The target here was holo-[acyl-carrier-protein] synthase from an unclassified Hydrogenobaculum, an enzyme that attaches the phosphopantetheine arm to acyl carrier protein. The structures and the outcomes below are all computed, not measured, so any of them could be wrong.

Target: MLGIDIIKNIRIAKALERFGYHFLNRVYTEYEINLCKMNVECLSGRFAAKEASIKAFSFLSIRRFSFRDFEVVKSKNGIPELRIKDAYINDFLKAQKLKPFISISHEKEFSVAVCYITKEERIC

The binder was an antibody Fv. Residues are numbered straight along each chain as shown, not by an antibody scheme.

Starting design (heavy, then light): VH: QVQLVQSGAEVKETGESLNISCKVSGNSFLFRFTSWVRQMPGNGLEWMGRIIGKDSDTNYRPSFQGHVTISADKSTSTAYLQWRSLKASDTAMYYCARLTFLLNPKGKPQPSFGIWGQGTMVTVSS VL: EIVMTQSPLTLPVTPGAPASISCRSSQSLYYDDGVNLLDWYLQKPGQSPQLLIYLASDRLSGVPDRFSGSGSGTDFTLKISRVEAEDVGVYYCMQNDESYDFGQGTRLEIK

Folding the sequences together gives this model.
Amino acid sequence: MLGIDIIKNIRIAKALERFGYHFLNRVYTEYEINLCKMNVECLSGRFAAKEASIKAFSFLSIRRFSFRDFEVVKSKNGIPELRIKDAYINDFLKAQKLKPFISISHEKEFSVAVCYITKEERIC
Amino acid sequence: QVQLVQSGAEVKETGESLNISCKVSGNSFLFRFTSWVRQMPGNGLEWMGRIIGKDSDTNYRPSFQGHVTISADKSTSTAYLQWRSLKASDTAMYYCARLTFLLNPKGKPQPSFGIWGQGTMVTVSS
Amino acid sequence: EIVMTQSPLTLPVTPGAPASISCRSSQSLYYDDGVNLLDWYLQKPGQSPQLLIYLASDRLSGVPDRFSGSGSGTDFTLKISRVEAEDVGVYYCMQNDESYDFGQGTRLEIK
């Protein structure tokens, strides 16, 4: 199950200044806001990753997802990782032995992200 | 550390054109709005409009629409406030200003005008 | 456009005494979860405006704790517990949305 999204960084820059608190509160968790510190590229990448995740998770046909169902955290190696905020979705993924992966890339004016949901490998 | 450095004071006559500038230090001009604020003699502050450097997207307070032009030069990181024909009522101090995104102790963000230029005094004699 | 009304317009204060400035908006500035989109600015003589308080009650780093903001919805107050000579200037409230509307200003003077 795969989702992809691309966004112009300037769209996030404008949204930040036009809608301020309201935009940030609708899209990002407090963790993400504190991590990015208003860096437009950081916020844009996470926006794209959340959109890609919404698209990928729609293949599960469980319910509609929103931006705040997902949180993009930084691993100990500085790599972006997807955390699921919804307990029911976490339980579903565990029961189905599914794990989501994300990747984020930037090129000047754009941020692009993918979300890939795959089965965890079993060792018998 | 962002600084907004404005052009010097201007003494002009009615009917003359004028272009005043606000140079933004650092690499933040492209993805941030720069605002212009007017302060007429003895009066308070009025937000006039804003521009973002990357694509020159502009917004004006309706009362200033058509009376001034806000523009940007991304190669020099400079915003401009321009008049084609000055009037005596254009006599004022003009500031450029930029939002600073602040987080309170509860993690609530707010863009507020935390950075201001030094001001450009424009005097228009009739 | 939101009309911002300050009172008093001029406030003479004895050094060391408290001061209180009122700001009223024509529309509610209240947003979710206790957020009020109102700023307070000080313009000292001959200087550019400077931000003092954001979100109605949060002091900008470096602003002395004798400054406090309060209020919600349409009524807001800036208080100075003990006025000092360096506090002289004009205080502005501003509603903090797309088109930014300032109050008329309150001139704080030492008598």
């Amino acid at each position: 199950m795969l989702g992809i999204d691309i966004i112009k960084n300037i769209r996030i820059a404008k949204a930040l200044e036009r809608f301020g608190y309201h935009f940030l509160n609708r899209v990002y968790t407090e963790y993400e806001i504190n991590l990015c510190k208003m860096n437009v590229e950081c916020l844009s990448g996470r926006f794209a990753a959340k959109e890609a995740s919404i698209k990928a998770f729609s293949f599960l046909s469980i319910r509609r997802f929103s931006f705040r169902d997902f949180e993009v955290v930084k691993s100990k190696n500085g790599i972006p990782e997807l955390r699921i905020k919804d307990a029911y979705i976490n339980d579903f993924l565990k029961a189905q032995k599914l794990k989501p992966f994300i990747s984020i890339s930037h090129e000047k004016e754009f941020s692009v992200a993918v979300c890939y949901i795959t089965k965890e490998e079993r060792i018998c | 550390q962002v600084q907004l450095v404005q052009s010097g004071a201007e003494v002009k006559e009615t009917g003359e054109s004028l272009n005043i500038s606000c140079k933004v230090s650092g690499n933040s001009f492209l993805f941030r709005f720069t605002s212009w604020v007017r302060q007429m003699p003895g009066n308070g502050l009025e937000w006039m409009g804003r521009i973002i450097g990357k694509d020159s997207d502009t917004n004006y307070r309706p009362s200033f629409q058509g009376h001034v032009t806000i523009s940007a030069d991304k190669s020099t990181s400079t915003a401009y406030l321009q008049w084609r024909s000055l009037k005596a009522s254009d006599t004022a101090m003009y500031y450029c200003a930029r939002l600073t995104f602040l987080l309170n102790p509860k993690g609530k963000p707010q863009p507020s005008f935390g950075i201001w230029g030094q001001g450009t005094m424009v005097t228009v004699s009739s | 456009e939101i009309v911002m009304t300050q009172s008093p317009l001029t406030l003479p204060v004895t050094p060391g005494a408290p001061a209180s400035i009122s700001c009223r908006s024509s529309q509610s500035l209240y947003y979710d979860d206790g957020v009020n989109l109102l700023d307070w600015y000080l313009q000292k003589p001959g200087q550019s405006p400077q931000l003092l308080i954001y979100l109605a009650s949060d002091r900008l780093s470096g602003v002395p704790d004798r400054f406090s903001g309060s209020g919600s919805g349409t009524d807001f107050t800036l208080k100075i517990s003990r006025v000092e000579a360096e506090d002289v200037g004009v205080y502005y409230c501003m509603q903090n949305d797309e088109s930014y509307d300032f109050g008329q200003g309150t001139r704080l003077e030492i008598k």

In the starting model, the antibody sat on a mostly helical face of the target, and the heavy chain did most of the work. Its first two CDRs lay over target Ile10, Lys14, Glu17 and Arg18. Heavy Asp55 and Asp57 formed salt bridges with Lys14, heavy Arg32 formed one with Glu17, and heavy Phe31 and Ile52 rested on Ile10. The third heavy CDR ran past Leu16, Tyr21, Leu24 and Met38. The light chain contributed little beyond Val35 against Tyr21. Each candidate below was built from the best design so far and compared with it.

The first candidate put glycine in place of heavy Asp55, the CDR-H2 residue paired with target Lys14. It was a much poorer predicted binder, so the starting design stood. The model no longer settled on a trustworthy placement. Glycine has no side chain to offer the lysine, which probably cost the salt bridge.

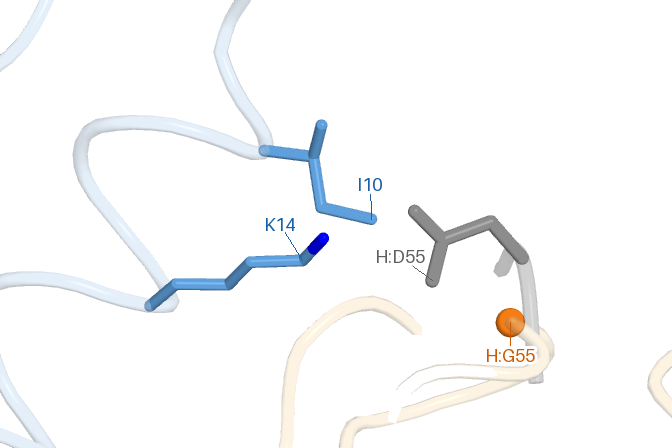
Glycine in place of heavy Asp55, laid onto the earlier design's pose, with the old side chain in gray, the new residue in orange and target Ile10 and Lys14 in blue. Throughout, dashed lines are the polar contacts of just the one model drawn; the text follows the consensus of the predictions, so the two can differ.

Next came threonine in place of light Tyr31, in CDR-L1, where the tyrosine had no lasting contact with the target. Predicted binding was much stronger, and this became the best design so far. Thr31 made no lasting contact either. The gains were nearby: heavy Gln110 hydrogen-bonded to the backbone of target Tyr21, and light Asp33 reached His22. Why this substitution should bring them about is not clear from the contacts.

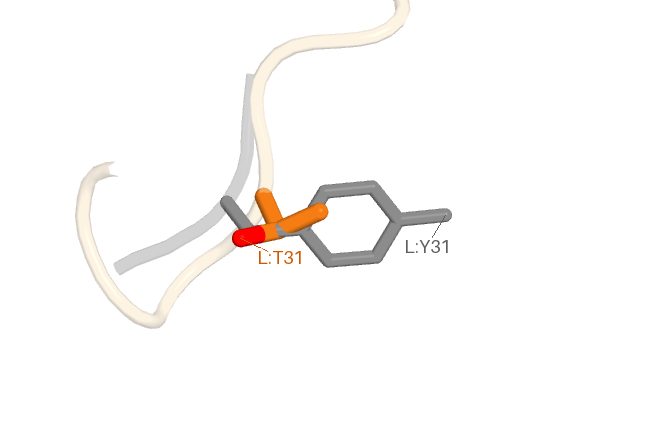
Threonine in place of light Tyr31, with no target residue close enough to be drawn.

The following candidate returned to heavy Asp55 and its salt bridge with Lys14, this time with tyrosine. The substitution was predicted to be very harmful and was dropped. Again no reliable placement emerged. Tyrosine is large and can reach further, but it lacks the negative charge that suits a lysine.

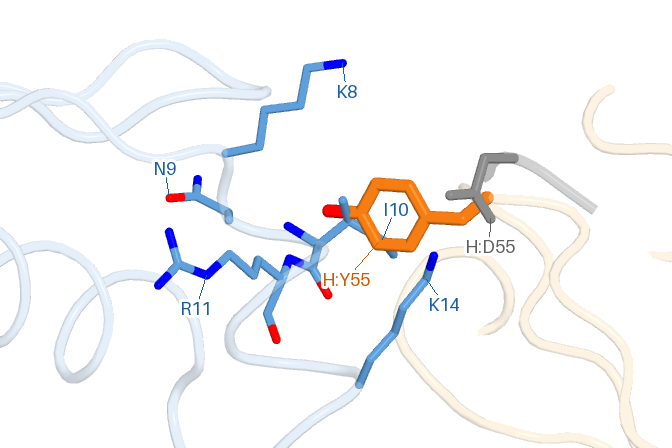
Tyrosine in place of heavy Asp55, laid onto the earlier design's pose, with target Lys8, Asn9, Ile10, Arg11 and Lys14.

Two substitutions then came together: valine in place of heavy Phe33, and glutamate in place of heavy Asp55. Phe33 had lain against target Lys14 and Glu17, with its own backbone hydrogen-bonded to Glu17, while Asp55 held Lys14. The pair made a much poorer predicted binder, and the best design so far was kept. The placement was lost once more. Glutamate keeps the charge but is longer, and valine is smaller than phenylalanine; either change could be to blame, and this candidate cannot separate them.

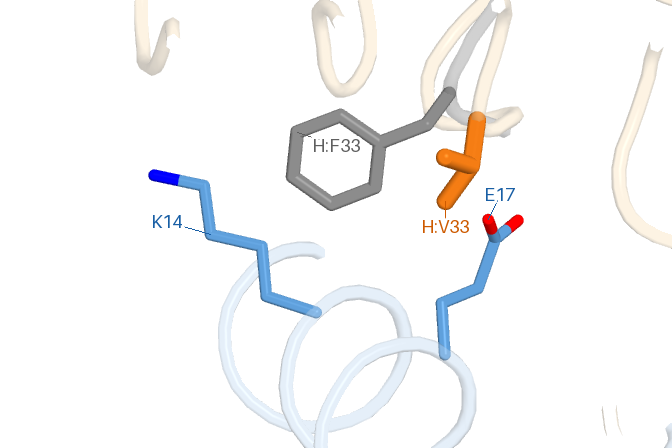
Valine in place of heavy Phe33, laid onto the earlier design's pose, with target Lys14 and Glu17.

Isoleucine in place of heavy Asp57 tested the other CDR-H2 acid, which also touched Lys14 and formed a salt bridge with it. Predicted binding was far weaker, and the aspartate stayed. The model found no dependable pose, perhaps because a greasy side chain cannot balance the lysine's charge.

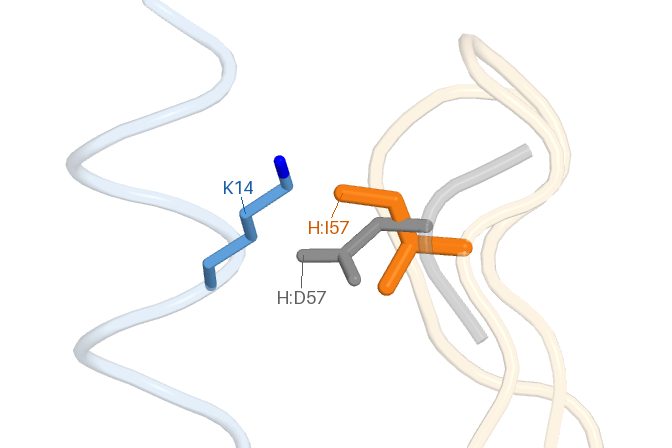
Isoleucine in place of heavy Asp57, with target Lys14.

The next substitution was leucine in place of heavy Pro111, a CDR-H3 residue that had touched only target Gly20. This candidate was a better predicted binder and became the best design so far. Leu111 now reached Leu16 and Glu17 as well as Gly20, and heavy Arg50 hydrogen-bonded to the backbone of Glu17. Heavy Phe101 gave up its contacts with Leu16 and Glu17. A larger hydrophobic side chain probably covered this patch more fully.

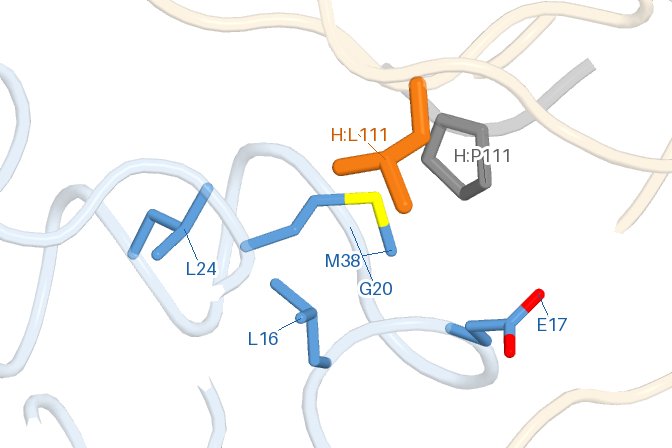
Leucine in place of heavy Pro111, with target Leu16, Glu17, Gly20, Leu24 and Met38.

Tyrosine in place of heavy Phe31 came next, in CDR-H1, where the phenylalanine lay on Asn9 and Ile10. It was predicted to be harmless but no improvement, so Phe31 remained. Tyr31 kept both contacts and added Ala13. Both side chains are aromatic and similar in size, which may be why little changed.

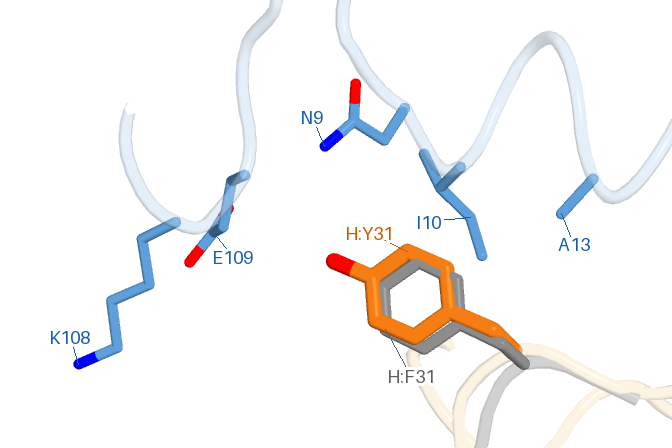
Tyrosine in place of heavy Phe31, with target Asn9, Ile10, Ala13, Lys108 and Glu109.

Valine in place of heavy Leu99 trimmed a CDR-H3 side chain that rested on Glu17. Predicted binding was about the same, and leucine was retained. The valine still touched Glu17, so the slightly smaller hydrophobic residue seems to have been enough.

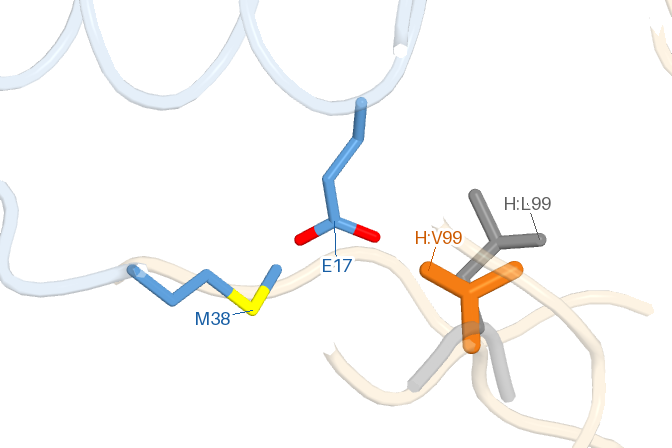
Valine in place of heavy Leu99, with target Glu17 and Met38.

On the light chain, phenylalanine in place of Tyr100 removed a hydroxyl from a CDR-L3 side chain that had hydrogen-bonded to the backbone of Glu17. The candidate ranked level with the best design so far, which did not change. Phe100 had no lasting contact, so that hydrogen bond probably added little to the prediction.

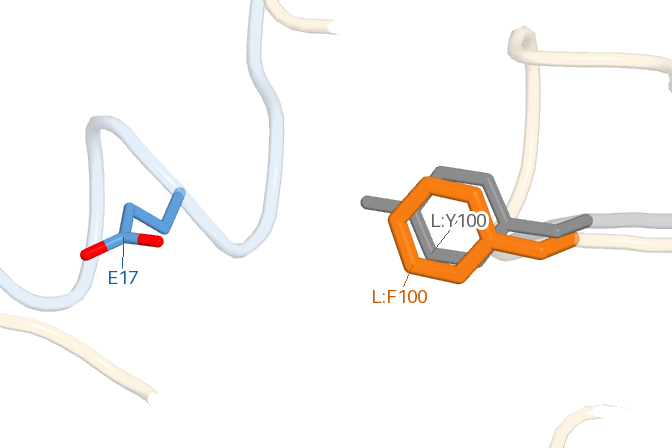
Phenylalanine in place of light Tyr100, with target Glu17.

Leucine in place of heavy Arg50 was a riddle in advance: the arginine hydrogen-bonded to the backbone of Glu17, yet lay against Arg18, a like charge. The substitution was predicted to be very harmful, and arginine stayed. No trustworthy pose remained. Leucine cannot make the hydrogen bond, and that loss may have outweighed any relief from the like charges.

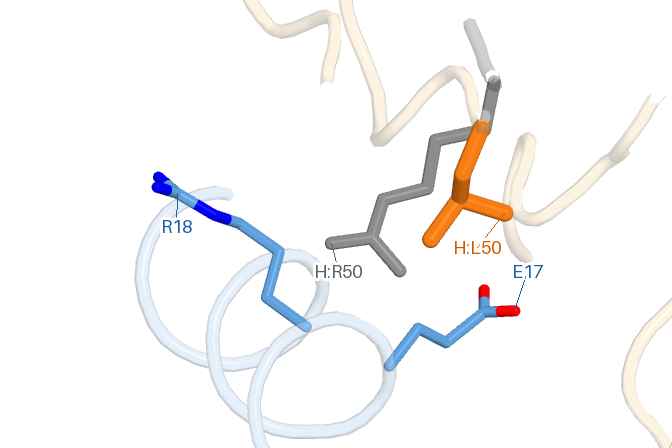
Leucine in place of heavy Arg50, laid onto the earlier design's pose, with target Glu17 and Arg18.

Attention moved to light Asp33, which hydrogen-bonded to Tyr21 and touched Asn25, with the like-charged Glu30 nearby. Here tyrosine took its place. This was a poorer predicted binder and was not carried forward. Tyr33 lay on Tyr21 and Asn25 and hydrogen-bonded to the backbone of Asn25, but heavy Leu111 lost Glu17. The bulk of the new ring may have disturbed the fit.

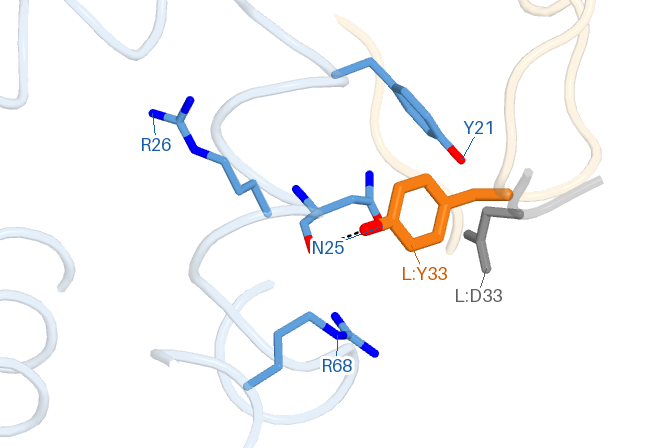
Tyrosine in place of light Asp33, with target Tyr21, Asn25, Arg26 and Arg68.

The next candidate paired alanine in place of heavy Lys54 with methionine in place of heavy Pro109. Lys54 had touched Ile10 and formed a salt bridge with target Glu109; Pro109 had lain against Tyr21, Leu24 and Ile33. Together they gave far weaker predicted binding, and both were discarded. Met109 kept all three of its neighbors, while Ala54 had only a faint contact with Ile10. The lost lysine charge is one plausible cause, but the two substitutions were not separated.

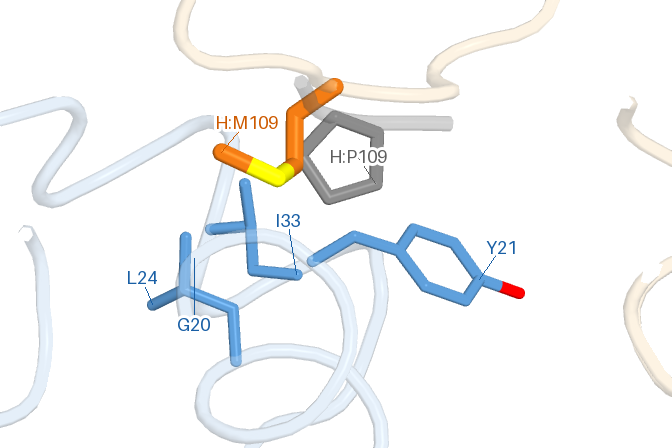
Methionine in place of heavy Pro109, with target Gly20, Tyr21, Leu24 and Ile33.

Light Asp33 was then tried as threonine, giving up the aspartate's charge but not its ability to hydrogen-bond. The candidate was neither better nor worse to any meaningful degree, and aspartate was kept. Thr33 held the hydrogen bond to Tyr21 and lost the contact with Asn25. A small polar side chain appeared sufficient.

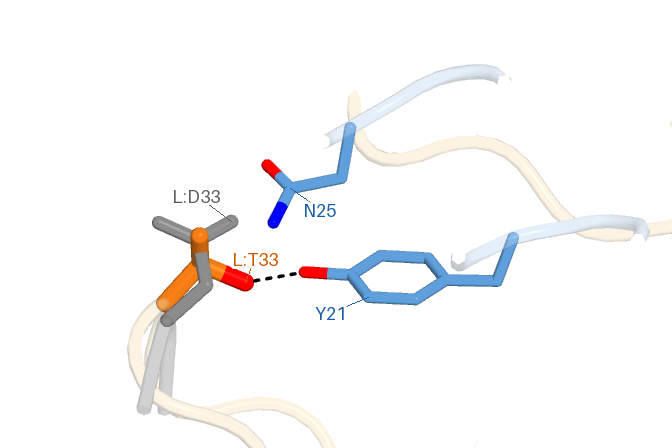
Threonine in place of light Asp33, with target Tyr21 and Asn25.

Two CDR-H3 substitutions followed: valine in place of heavy Leu103, which had touched Asn34, and proline in place of heavy Leu111, which covered Leu16, Glu17 and Gly20. The result was a much poorer predicted binder, and the best design so far held. Pro111 no longer reached Leu16, Val103 made only marginal contact with Lys37 and Met38, and heavy Arg50 lost its hydrogen bond to Glu17. Reduced hydrophobic cover is a likely factor, though the share of each substitution is unknown.

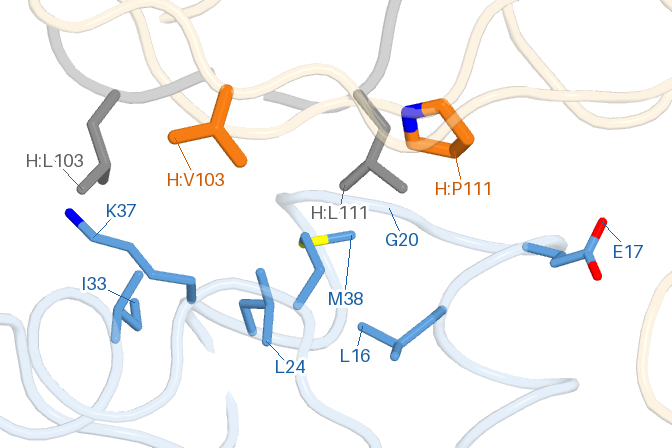
Proline in place of heavy Leu111 and valine in place of heavy Leu103, with target Leu16, Glu17, Gly20, Leu24, Ile33, Lys37 and Met38.

Asparagine in place of light Asp33 kept nearly the same size and shape but removed the charge. Again the prediction hardly moved, and aspartate remained. Asn33 hydrogen-bonded to both Tyr21 and Asn25, so the negative charge itself seems to matter little here.

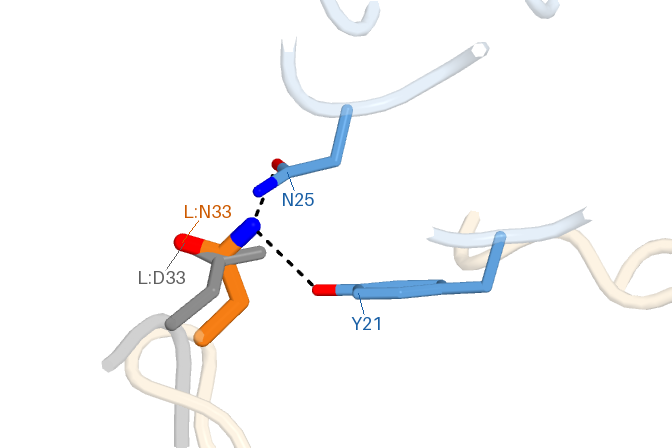
Asparagine in place of light Asp33, with target Tyr21 and Asn25.

Another CDR-H3 pair put leucine in place of heavy Phe101, which had lain on Ile33, Lys37 and Met38, and alanine in place of heavy Pro109, which had touched Tyr21, Leu24 and Ile33. Predicted binding was stronger, and the pair became the best design so far. Leu101 kept its contacts and added Leu24. Ala109 left Tyr21, but its backbone now hydrogen-bonded to Asn25. Smaller side chains may have let the loop settle closer; which substitution helped cannot be said.

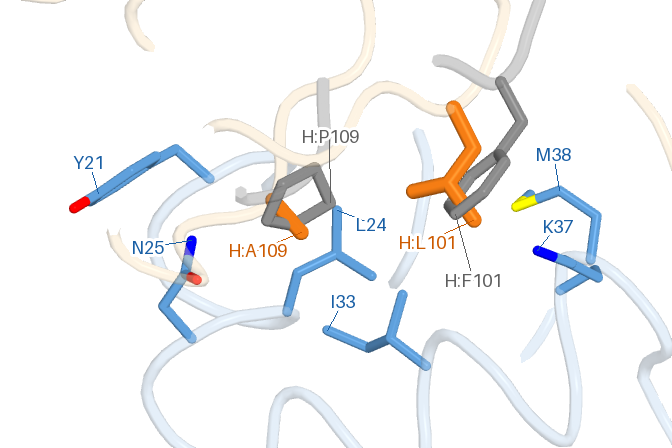
Leucine in place of heavy Phe101 and alanine in place of heavy Pro109, with target Tyr21, Leu24, Asn25, Ile33, Lys37 and Met38.

Methionine in place of heavy Asp55 tested the partner of Lys14 once more. It was a far poorer predicted binder, and aspartate stayed. Met55 rested on Ile10 instead, heavy Arg32 lost its salt bridge with Glu17, and heavy Phe33 lost Lys14 and its backbone hydrogen bond. An uncharged side chain could not replace the salt bridge, and the neighboring contacts went too.

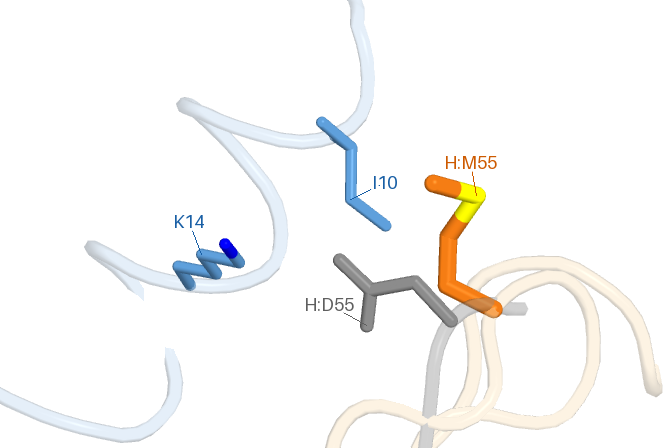
Methionine in place of heavy Asp55, with target Ile10 and Lys14.

The overall best was therefore the candidate with heavy Leu101 and Ala109, which also carried light Thr31 and heavy Leu111. It was a much better predicted binder than the starting design.

Final design (heavy, then light): VH: QVQLVQSGAEVKETGESLNISCKVSGNSFLFRFTSWVRQMPGNGLEWMGRIIGKDSDTNYRPSFQGHVTISADKSTSTAYLQWRSLKASDTAMYYCARLTLLLNPKGKAQLSFGIWGQGTMVTVSS VL: EIVMTQSPLTLPVTPGAPASISCRSSQSLYTDDGVNLLDWYLQKPGQSPQLLIYLASDRLSGVPDRFSGSGSGTDFTLKISRVEAEDVGVYYCMQNDESYDFGQGTRLEIK

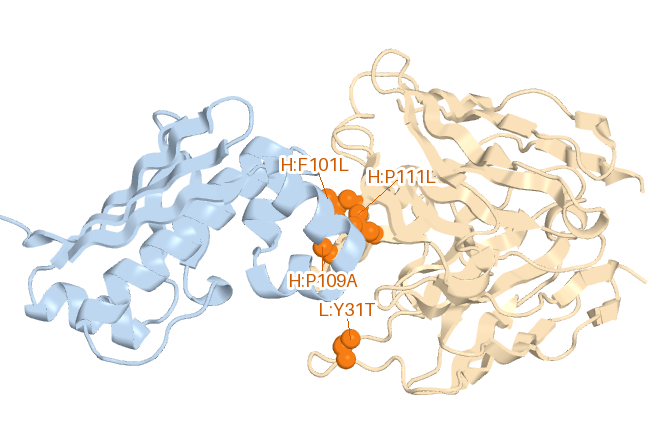
The whole final complex, with the target in pale blue, the binder in pale orange and the side chains that differ from the start as orange spheres.

Taken together, the predictions favor a binder that meets this target's charges first. Target Lys14 wants acids from CDR-H2: aspartate at heavy 55 and 57. Glycine, tyrosine and methionine at 55 all did badly, as did isoleucine at 57. Glutamate at 55 also failed, but only alongside the change at Phe33, so neither its length nor the need for Phe33 is settled. Heavy Arg50 is worth keeping for the backbone of Glu17, despite Arg18 close by.

Around Leu16, Glu17, Leu24, Ile33 and Met38, the predictions favor compact hydrophobic side chains from CDR-H3. Leucine at heavy 111 is the best supported, since it helped alone and its reversal to proline, made together with valine at 103, did harm. Leucine at 101 with alanine at 109 is favored only as a pair. Lysine at heavy 54 is a cautious keep, because alanine there was tested only with methionine at 109.

Other positions look forgiving: phenylalanine or tyrosine at heavy 31, leucine or valine at heavy 99, and tyrosine or phenylalanine at light 100. Light 33 accepts aspartate, asparagine or threonine, but bulky tyrosine is best avoided. Threonine at light 31 is favored over tyrosine, though the contacts do not say why.